Client: The target is a hydroxylase, or one domain of it: MKIHYLEIVTADVESVCSAYEHSQNAHFSAPDEMLGGARTSVLSDGSMVGVRAPLRETETSVVRPYWLVEDIEKAVSDVQAQGAEIAVPPLEIPSKGKFAIYILGGTEQGFWQL

The starting minibinder is: RRILRVLFFSEEGKLTREEMVEIVEEVEDGKIKILKEEKQKNGKVEIIKYYFKYKGAEWLLIIVYIN

A model of the two together, with the target as the first chain:
């Protein structure tokens, strides 16, 4: 299973983007409103990283991986059976596929279905 | 409680980041007319869906809260 999208929520968007440009040869886009204003880069392995600021001061900084899956409903059901709490059930982002967010072991993670 | 995720959906509308920030603040402060509100709570997580109109478009705002 591979990461499709790595979501980085940080107040310091530009310094984080710069660090990835230097360390990963990333090239960040203009902000994408469908991803909460994230600037994104496709890395050499085909995975995408997105960096955005919180939308409210009560939104915490996070690094949240979204695992690529072929059947997001099955993936959510399976991880829930393993004790995960489903924070966001499968939701479509037009033109980008479906995603879900779960909490397991105190960590926030996700699934992405193209 | 804190915000885990915020999501905006519209068939026809677009928002800037600044508008997204303003709308979330106004929704939490009760300053926007909400046409419909749906709440779902599961353990530490509460999902609130807000249906509203903004600058001529229909919007769904989903705020995911966690304790």
């Amino acid at each position: 299973m591979k990461i499709h999208y790595l979501e980085i929520v940080t107040a310091d968007v530009e310094s984080v983007c710069s660090a990835y440009e230097h360390s990963q040869n990333a090239h960040f886009s203009a902000p994408d409103e469908m991803l909460g204003g994230a600037r994104t880069s496709v890395l050499s392995d085909g995975s995408m990283v997105g960096v955005r600021a919180p939308l409210r001061e009560t939104e915490t900084s996070v690094v949240r991986p979204y695992w690529l899956v072929e059947d997001i409903e099955k993936a959510v059901s399976d991880v829930q059976a393993q004790g995960a709490e489903i924070a966001v059930p499968p939701l479509e982002i037009p033109s980008k596929g479906k995603f879900a967010i779960y909490i397991l072991g105190g960590t926030e993670q996700g699934f992405w279905q193209l | 409680r804190r915000i885990l995720r915020v999501l905006f959906f519209s068939e026809e509308g677009k928002l800037t980041r600044e508008e997204m920030v303003e709308i979330v603040e106004e929704v939490e402060d009760g300053k926007i007319k909400i046409l419909k509100e749906e709440k779902q709570k599961n353990g530490k997580v509460e999902i609130i869906k807000y249906y509203f109109k903004y600058k001529g478009a229909e919007w769904l705002l989903i705020i995911v809260y966690i304790n």

Consultant: Every structure and binding outcome we discuss is computed, not measured.

Client: Does combining Arg2Leu, Arg5Gln and Glu28Trp make the binder stick better? Arg2 hydrogen-bonds to target Thr60 and pairs with Glu108. Arg5 pairs with target Glu7 and touches Ile101, but lies near the positive Arg52 and Arg64. Glu28 pairs with target Arg56.

Consultant: No, predicted binding is far worse. The variant cannot be placed reliably on the target. Losing the salt bridges may be responsible, but no single mutation can be blamed.

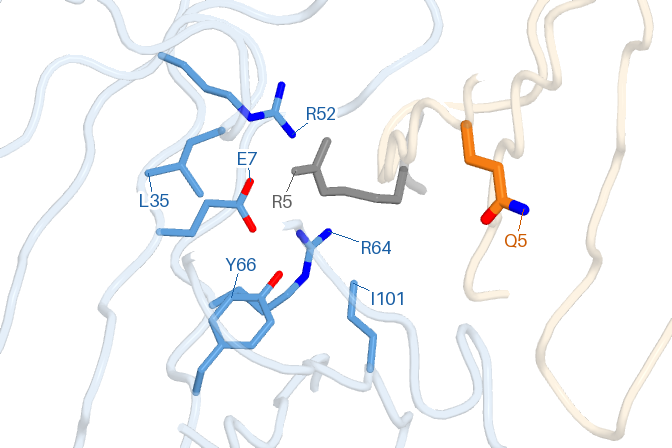
Arg5Gln, overlaid on the earlier pose near target Glu7, Arg52 and Arg64, with the old side chain gray, the new one orange and target residues blue. These views use one predicted model apiece and draw its polar contacts as dashes; the text counts only contacts that most of the models share.

Client: Should Lys14His be considered a downgrade? This loop lysine forms a salt bridge with target Glu33.

Consultant: No, it is a predicted upgrade and becomes the template for further mutations. His14 hydrogen-bonds to target Glu33 and rests against it. The backbone of binder Leu15 also bonds to Glu33, while binder Glu25 and Asp29 gain salt bridges to target Arg56. The compact ring may let the loop settle closer.

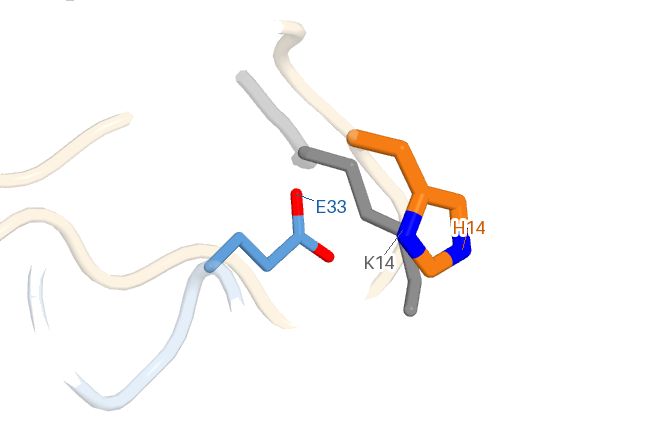
Lys14His beside target Glu33.

Client: Which way does Leu4Asn shift affinity? In the first strand, Leu4 touches target Ala87, Ile101, Ile103 and Glu108, and its backbone bonds to Arg64.

Consultant: Sharply downward, by prediction, with no dependable bound arrangement. A polar amide probably suits this largely hydrophobic patch poorly.

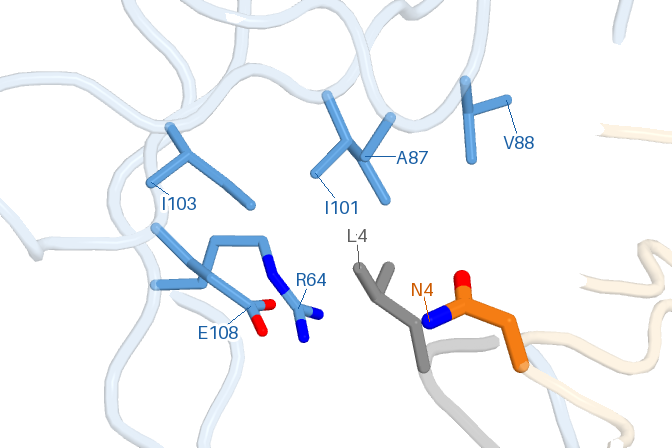
Leu4Asn among target Arg64, Ala87, Ile101, Ile103 and Glu108.

Client: Is Glu25Lys an upgrade? This helix glutamate lies against target Arg56 and forms a salt bridge with it.

Consultant: Yes, a predicted upgrade, and it joins the template. Lys25 still touches Arg56, without the salt bridge. That pairing appears dispensable, but the contacts do not explain the gain.

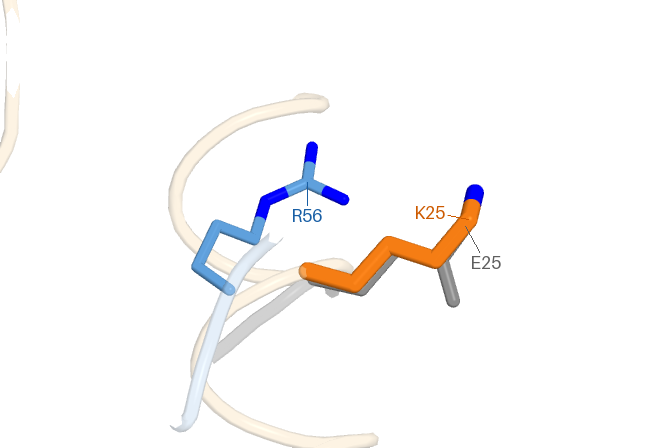
Glu25Lys beside target Arg56.

Client: Estimate whether Arg5Thr, Leu7Asn and Asn42Phe together improve, impair or maintain binding. Arg5 still meets target Glu7 and Ile101, Leu7 touches target Phe99, and Asn42, in the second strand, grazes target Glu85 and Ile86.

Consultant: They are predicted to impair it greatly. Thr5 keeps target Ile101, Asn7 bonds to the target's Met34 backbone, and Phe42 reaches target Pro89. However, binder Leu4 loses target Ala87 and Ile101. Weaker hydrophobic packing along the first strand may outweigh the additions.

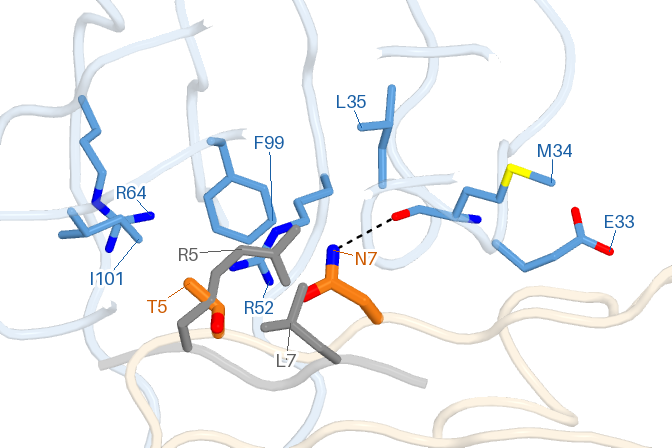
Arg5Thr and Leu7Asn near target Met34, Phe99 and Ile101.

Client: Would I regret ordering Leu7Asn and Asn42Phe with Val64Thr? Binder Val64, in the fourth strand, touches target Val88.

Consultant: Probably; computed binding gets much worse. Asn7 contacts target Leu91 and Phe99, Phe42 hardly engages, and Thr64 bonds to the target's Ala87 backbone. Binder Val45 loses target Glu85. Leu7Asn and Asn42Phe are both suspects, being shared with the previous variant.

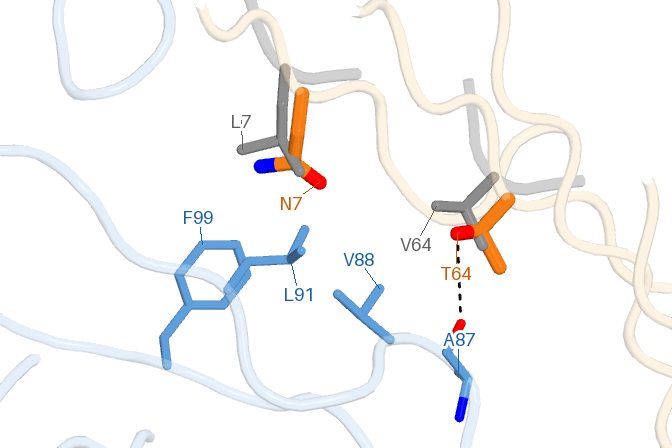
Val64Thr and Leu7Asn with target Ala87, Val88, Leu91 and Phe99.

Client: Does the binder hold on better with Arg5Thr, Val45Ser and Val64Thr? Val45, in the third strand, touches target Glu85 and Ala87, and its backbone bonds to Glu85.

Consultant: Yes, predicted binding improves, and all three enter the template. Thr5 keeps target Ile101, Ser45 hydrogen-bonds to the target's Ala87 backbone, and Thr64 touches target Val88. Binder Val6 gains a backbone bond to target Gly36, and Leu7 adds target Met34 and Ile93. Removing positive charge near target Arg52 and Arg64 may help seat the strand, though Arg5Thr also appears in a losing variant and no mutation is isolated.

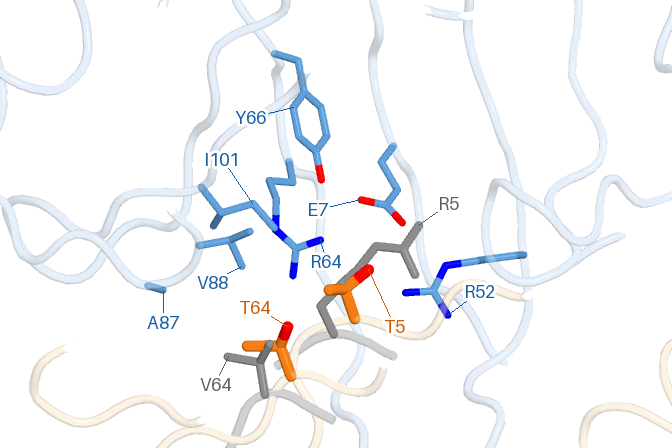
Arg5Thr and Val64Thr with target Arg52, Arg64, Val88 and Ile101.

Client: Is Ile3Asn a downgrade from the template? Ile3 lies against target Arg56 and Glu59, bonding backbone to backbone with Thr58.

Consultant: Yes, a large predicted downgrade. Asn3 hydrogen-bonds to target Arg56 and Glu59, but binder Leu7 loses target Met34, and Lys25 loses target Arg56. The new bonds may not repay the cost of stripping water from the amide.

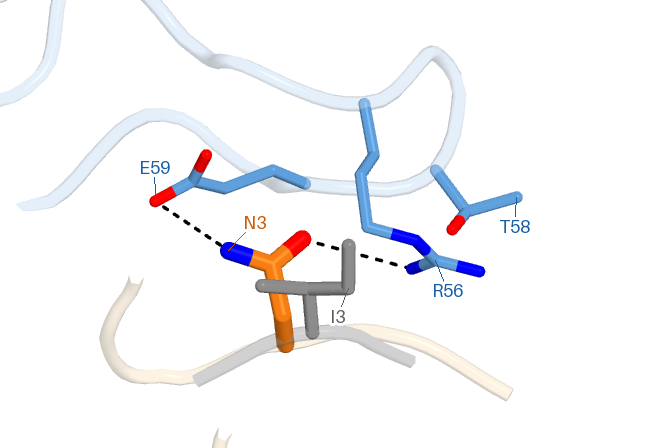
Ile3Asn beside target Arg56, Thr58 and Glu59.

Client: Predict the direction for Ile3Leu, Val24Tyr and Lys25Trp together. All three original residues touch target Arg56.

Consultant: Downward; expected affinity drops steeply. All three replacements still touch Arg56, and Tyr24 hydrogen-bonds to it. Yet binder Leu4 and Val6 lose their backbone bonds to target Arg64 and Gly36, respectively. Added bulk around Arg56 may displace the first strand.

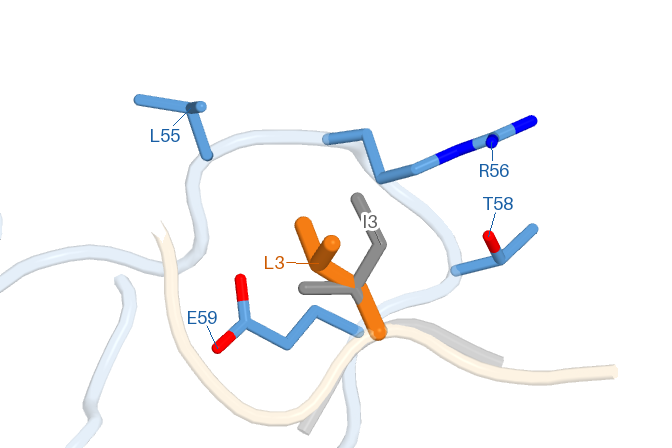
Ile3Leu near target Leu55, Arg56, Thr58 and Glu59.

Client: Is Val6Ser an upgrade? Val6 touches target Leu55, alongside its backbone bond to Gly36.

Consultant: No, a large predicted downgrade. Ser6 still meets Leu55, but the Gly36 bond disappears, and binder Leu4 loses target Ile101 and Glu108. Valine's branched, nonpolar side chain favors strands and probably keeps this one aligned.

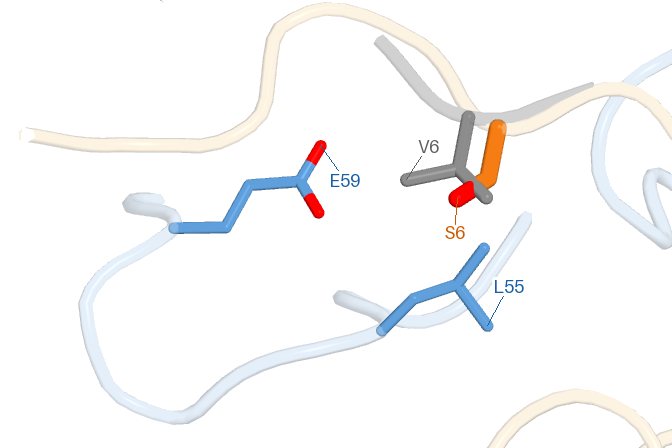
Val6Ser with target Leu55 and Glu59.

Client: Does Val24Tyr alone improve, impair or maintain binding? This helix valine rests against target Arg56.

Consultant: It is expected to impair binding. Tyr24 keeps that contact, but binder Lys25 loses its own with Arg56, suggesting that the ring crowds its neighbor.

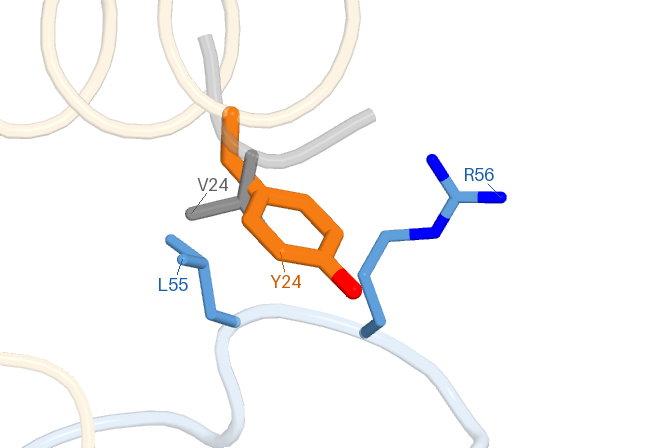
Val24Tyr beside target Leu55 and Arg56.

Client: Would I regret ordering the reversal Lys25Glu? Lys25 also leans on target Arg56.

Consultant: Not really; predicted binding is about unchanged, and the template keeps lysine. Glu25 retains the contact and restores the salt bridge without evident benefit. Lysine's earlier advantage may depend on the surrounding sequence.

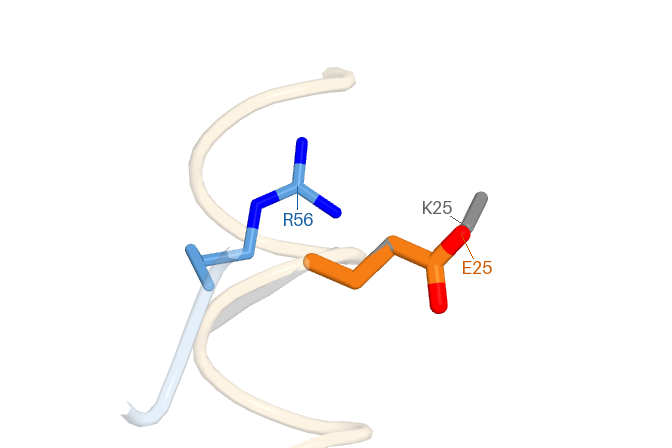
Lys25Glu beside target Arg56.

Client: Does Leu4Lys make the binder stick better? Leu4 now touches target Ile101 and Glu108 and retains its backbone bond to Arg64.

Consultant: No, modelled binding is far worse. Lys4 forms a salt bridge with target Glu108 but gives up Ile101 and Arg64, while binder Arg2 loses its own bridge to Glu108. As with asparagine, the position seems to need a hydrophobic side chain.

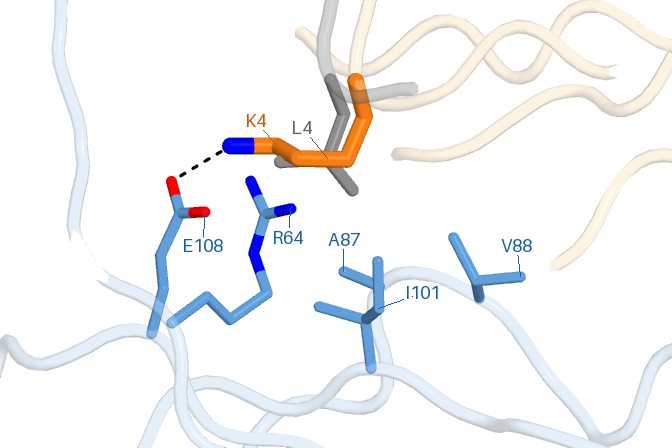
Leu4Lys among target Arg64, Ile101 and Glu108.

Client: Should His14Lys with Met20Ala and Asn42Asp count as a downgrade? His14 bonds to target Glu33, Met20 in the helix touches target Glu33 and Gly37, and Asn42 now meets target Pro89.

Consultant: Yes, a severe one in the predictions. Lys14 only brushes Glu33, Ala20 makes no consistent contact, and Asp42 moves to target Ile86. Binder Val6 and Leu7 also lose contacts. A looser hold around Glu33 is plausible, but the mutations' effects cannot be separated.

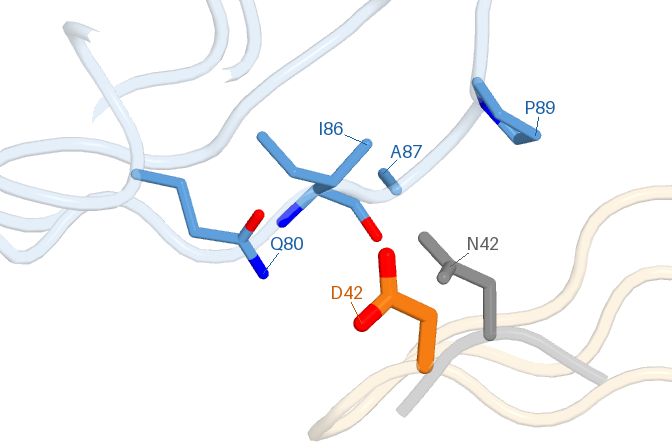
Asn42Asp near target Ile86 and Pro89.

Client: Which way does Phe8His move affinity? Phe8 lies against target Glu33 and pairs its backbone with those of Glu33 and Met34.

Consultant: Predicted affinity falls a long way. His8 contacts target Leu91 instead, and the binder shifts, losing backbone bonds to target Thr58 and Arg64. The smaller, more polar ring may fail to hold the strand in position.

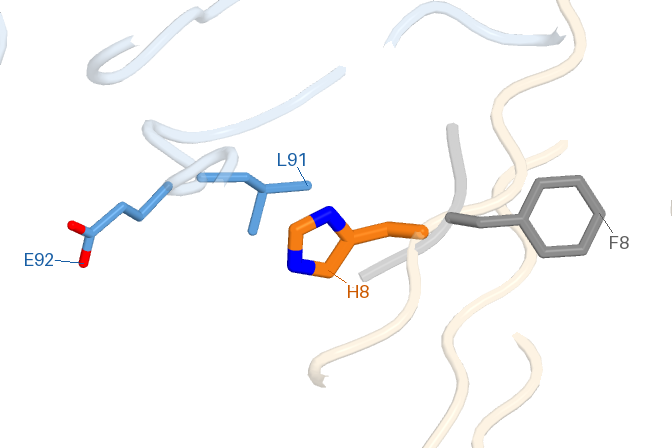
Phe8His near target Leu91 and Glu92, with the old binder overlaid on the new pose.

Client: Is Leu7Phe an upgrade? Leu7 nestles among target Met34, Ile93 and Phe99.

Consultant: No, a major computed downgrade. Phe7 keeps Ile93 and Phe99 but loses Met34, and binder Val6 loses its bond to target Gly36. Shape seems to matter here as well as hydrophobicity.

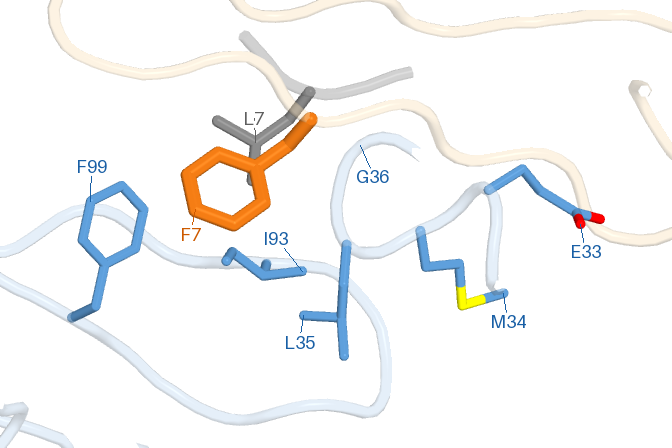
Leu7Phe among target Met34, Gly36, Ile93 and Phe99.

Client: Estimate the combined effect of His14Lys, Arg17Tyr and Trp59Tyr. His14 and fourth-strand Trp59 contact target Glu33, while Arg17, in the helix, bonds to the target's Pro54 backbone.

Consultant: They are predicted to impair binding. Tyr17 keeps that bond and adds target Ala53 and Leu55, but Lys14 and Tyr59 scarcely reach Glu33, and binder Phe8 loses its bond to target Met34. Those losses may outweigh the new packing.

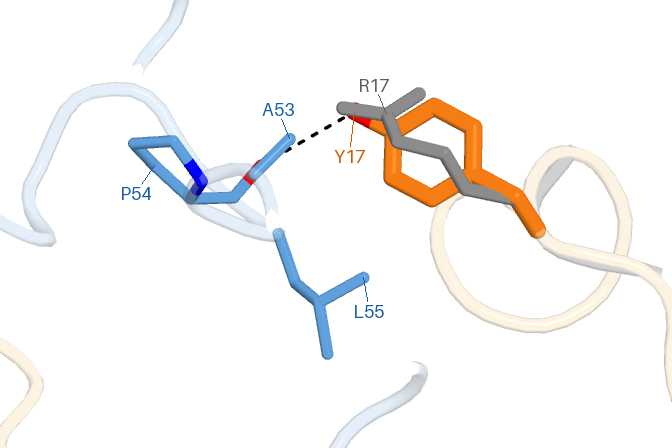
Arg17Tyr beside target Ala53, Pro54 and Leu55.

Client: Which design comes out best?

Consultant: The template carrying Arg5Thr, Lys14His, Glu25Lys, Val45Ser and Val64Thr is predicted to bind far better than the start, with a confidently modelled interface: RRILTVLFFSEEGHLTREEMVEIVKEVEDGKIKILKEEKQKNGKSEIIKYYFKYKGAEWLLIITYIN

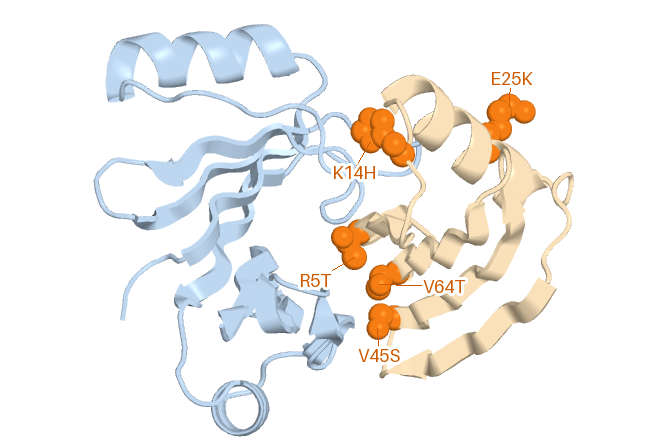
The final complex, with the target pale blue, the binder pale orange and side chains that differ from the start as orange spheres.

Client: What does this target want from a binder?

Consultant: The predictions favor a first strand whose backbone bonds to target Glu33, Met34, Gly36, Thr58 and Arg64, supported by well-fitted hydrophobic side chains. These are Ile3 against target Arg56, Leu4 against target Ile101, Val6 against target Leu55, Leu7 among target Met34, Ile93 and Phe99, and Phe8 against target Glu33.

Around that strand, they favor histidine over lysine at binder position 14 and compact valine over tyrosine at 24, while 25 accepts lysine or glutamate. The small, neutral Thr5, Ser45 and Thr64 are supported only as a group.

They disfavor polar or charged replacements at the strand's hydrophobic positions, an aromatic ring at 7, and new hydrogen bonds or salt bridges that come at the expense of the strand's existing fit.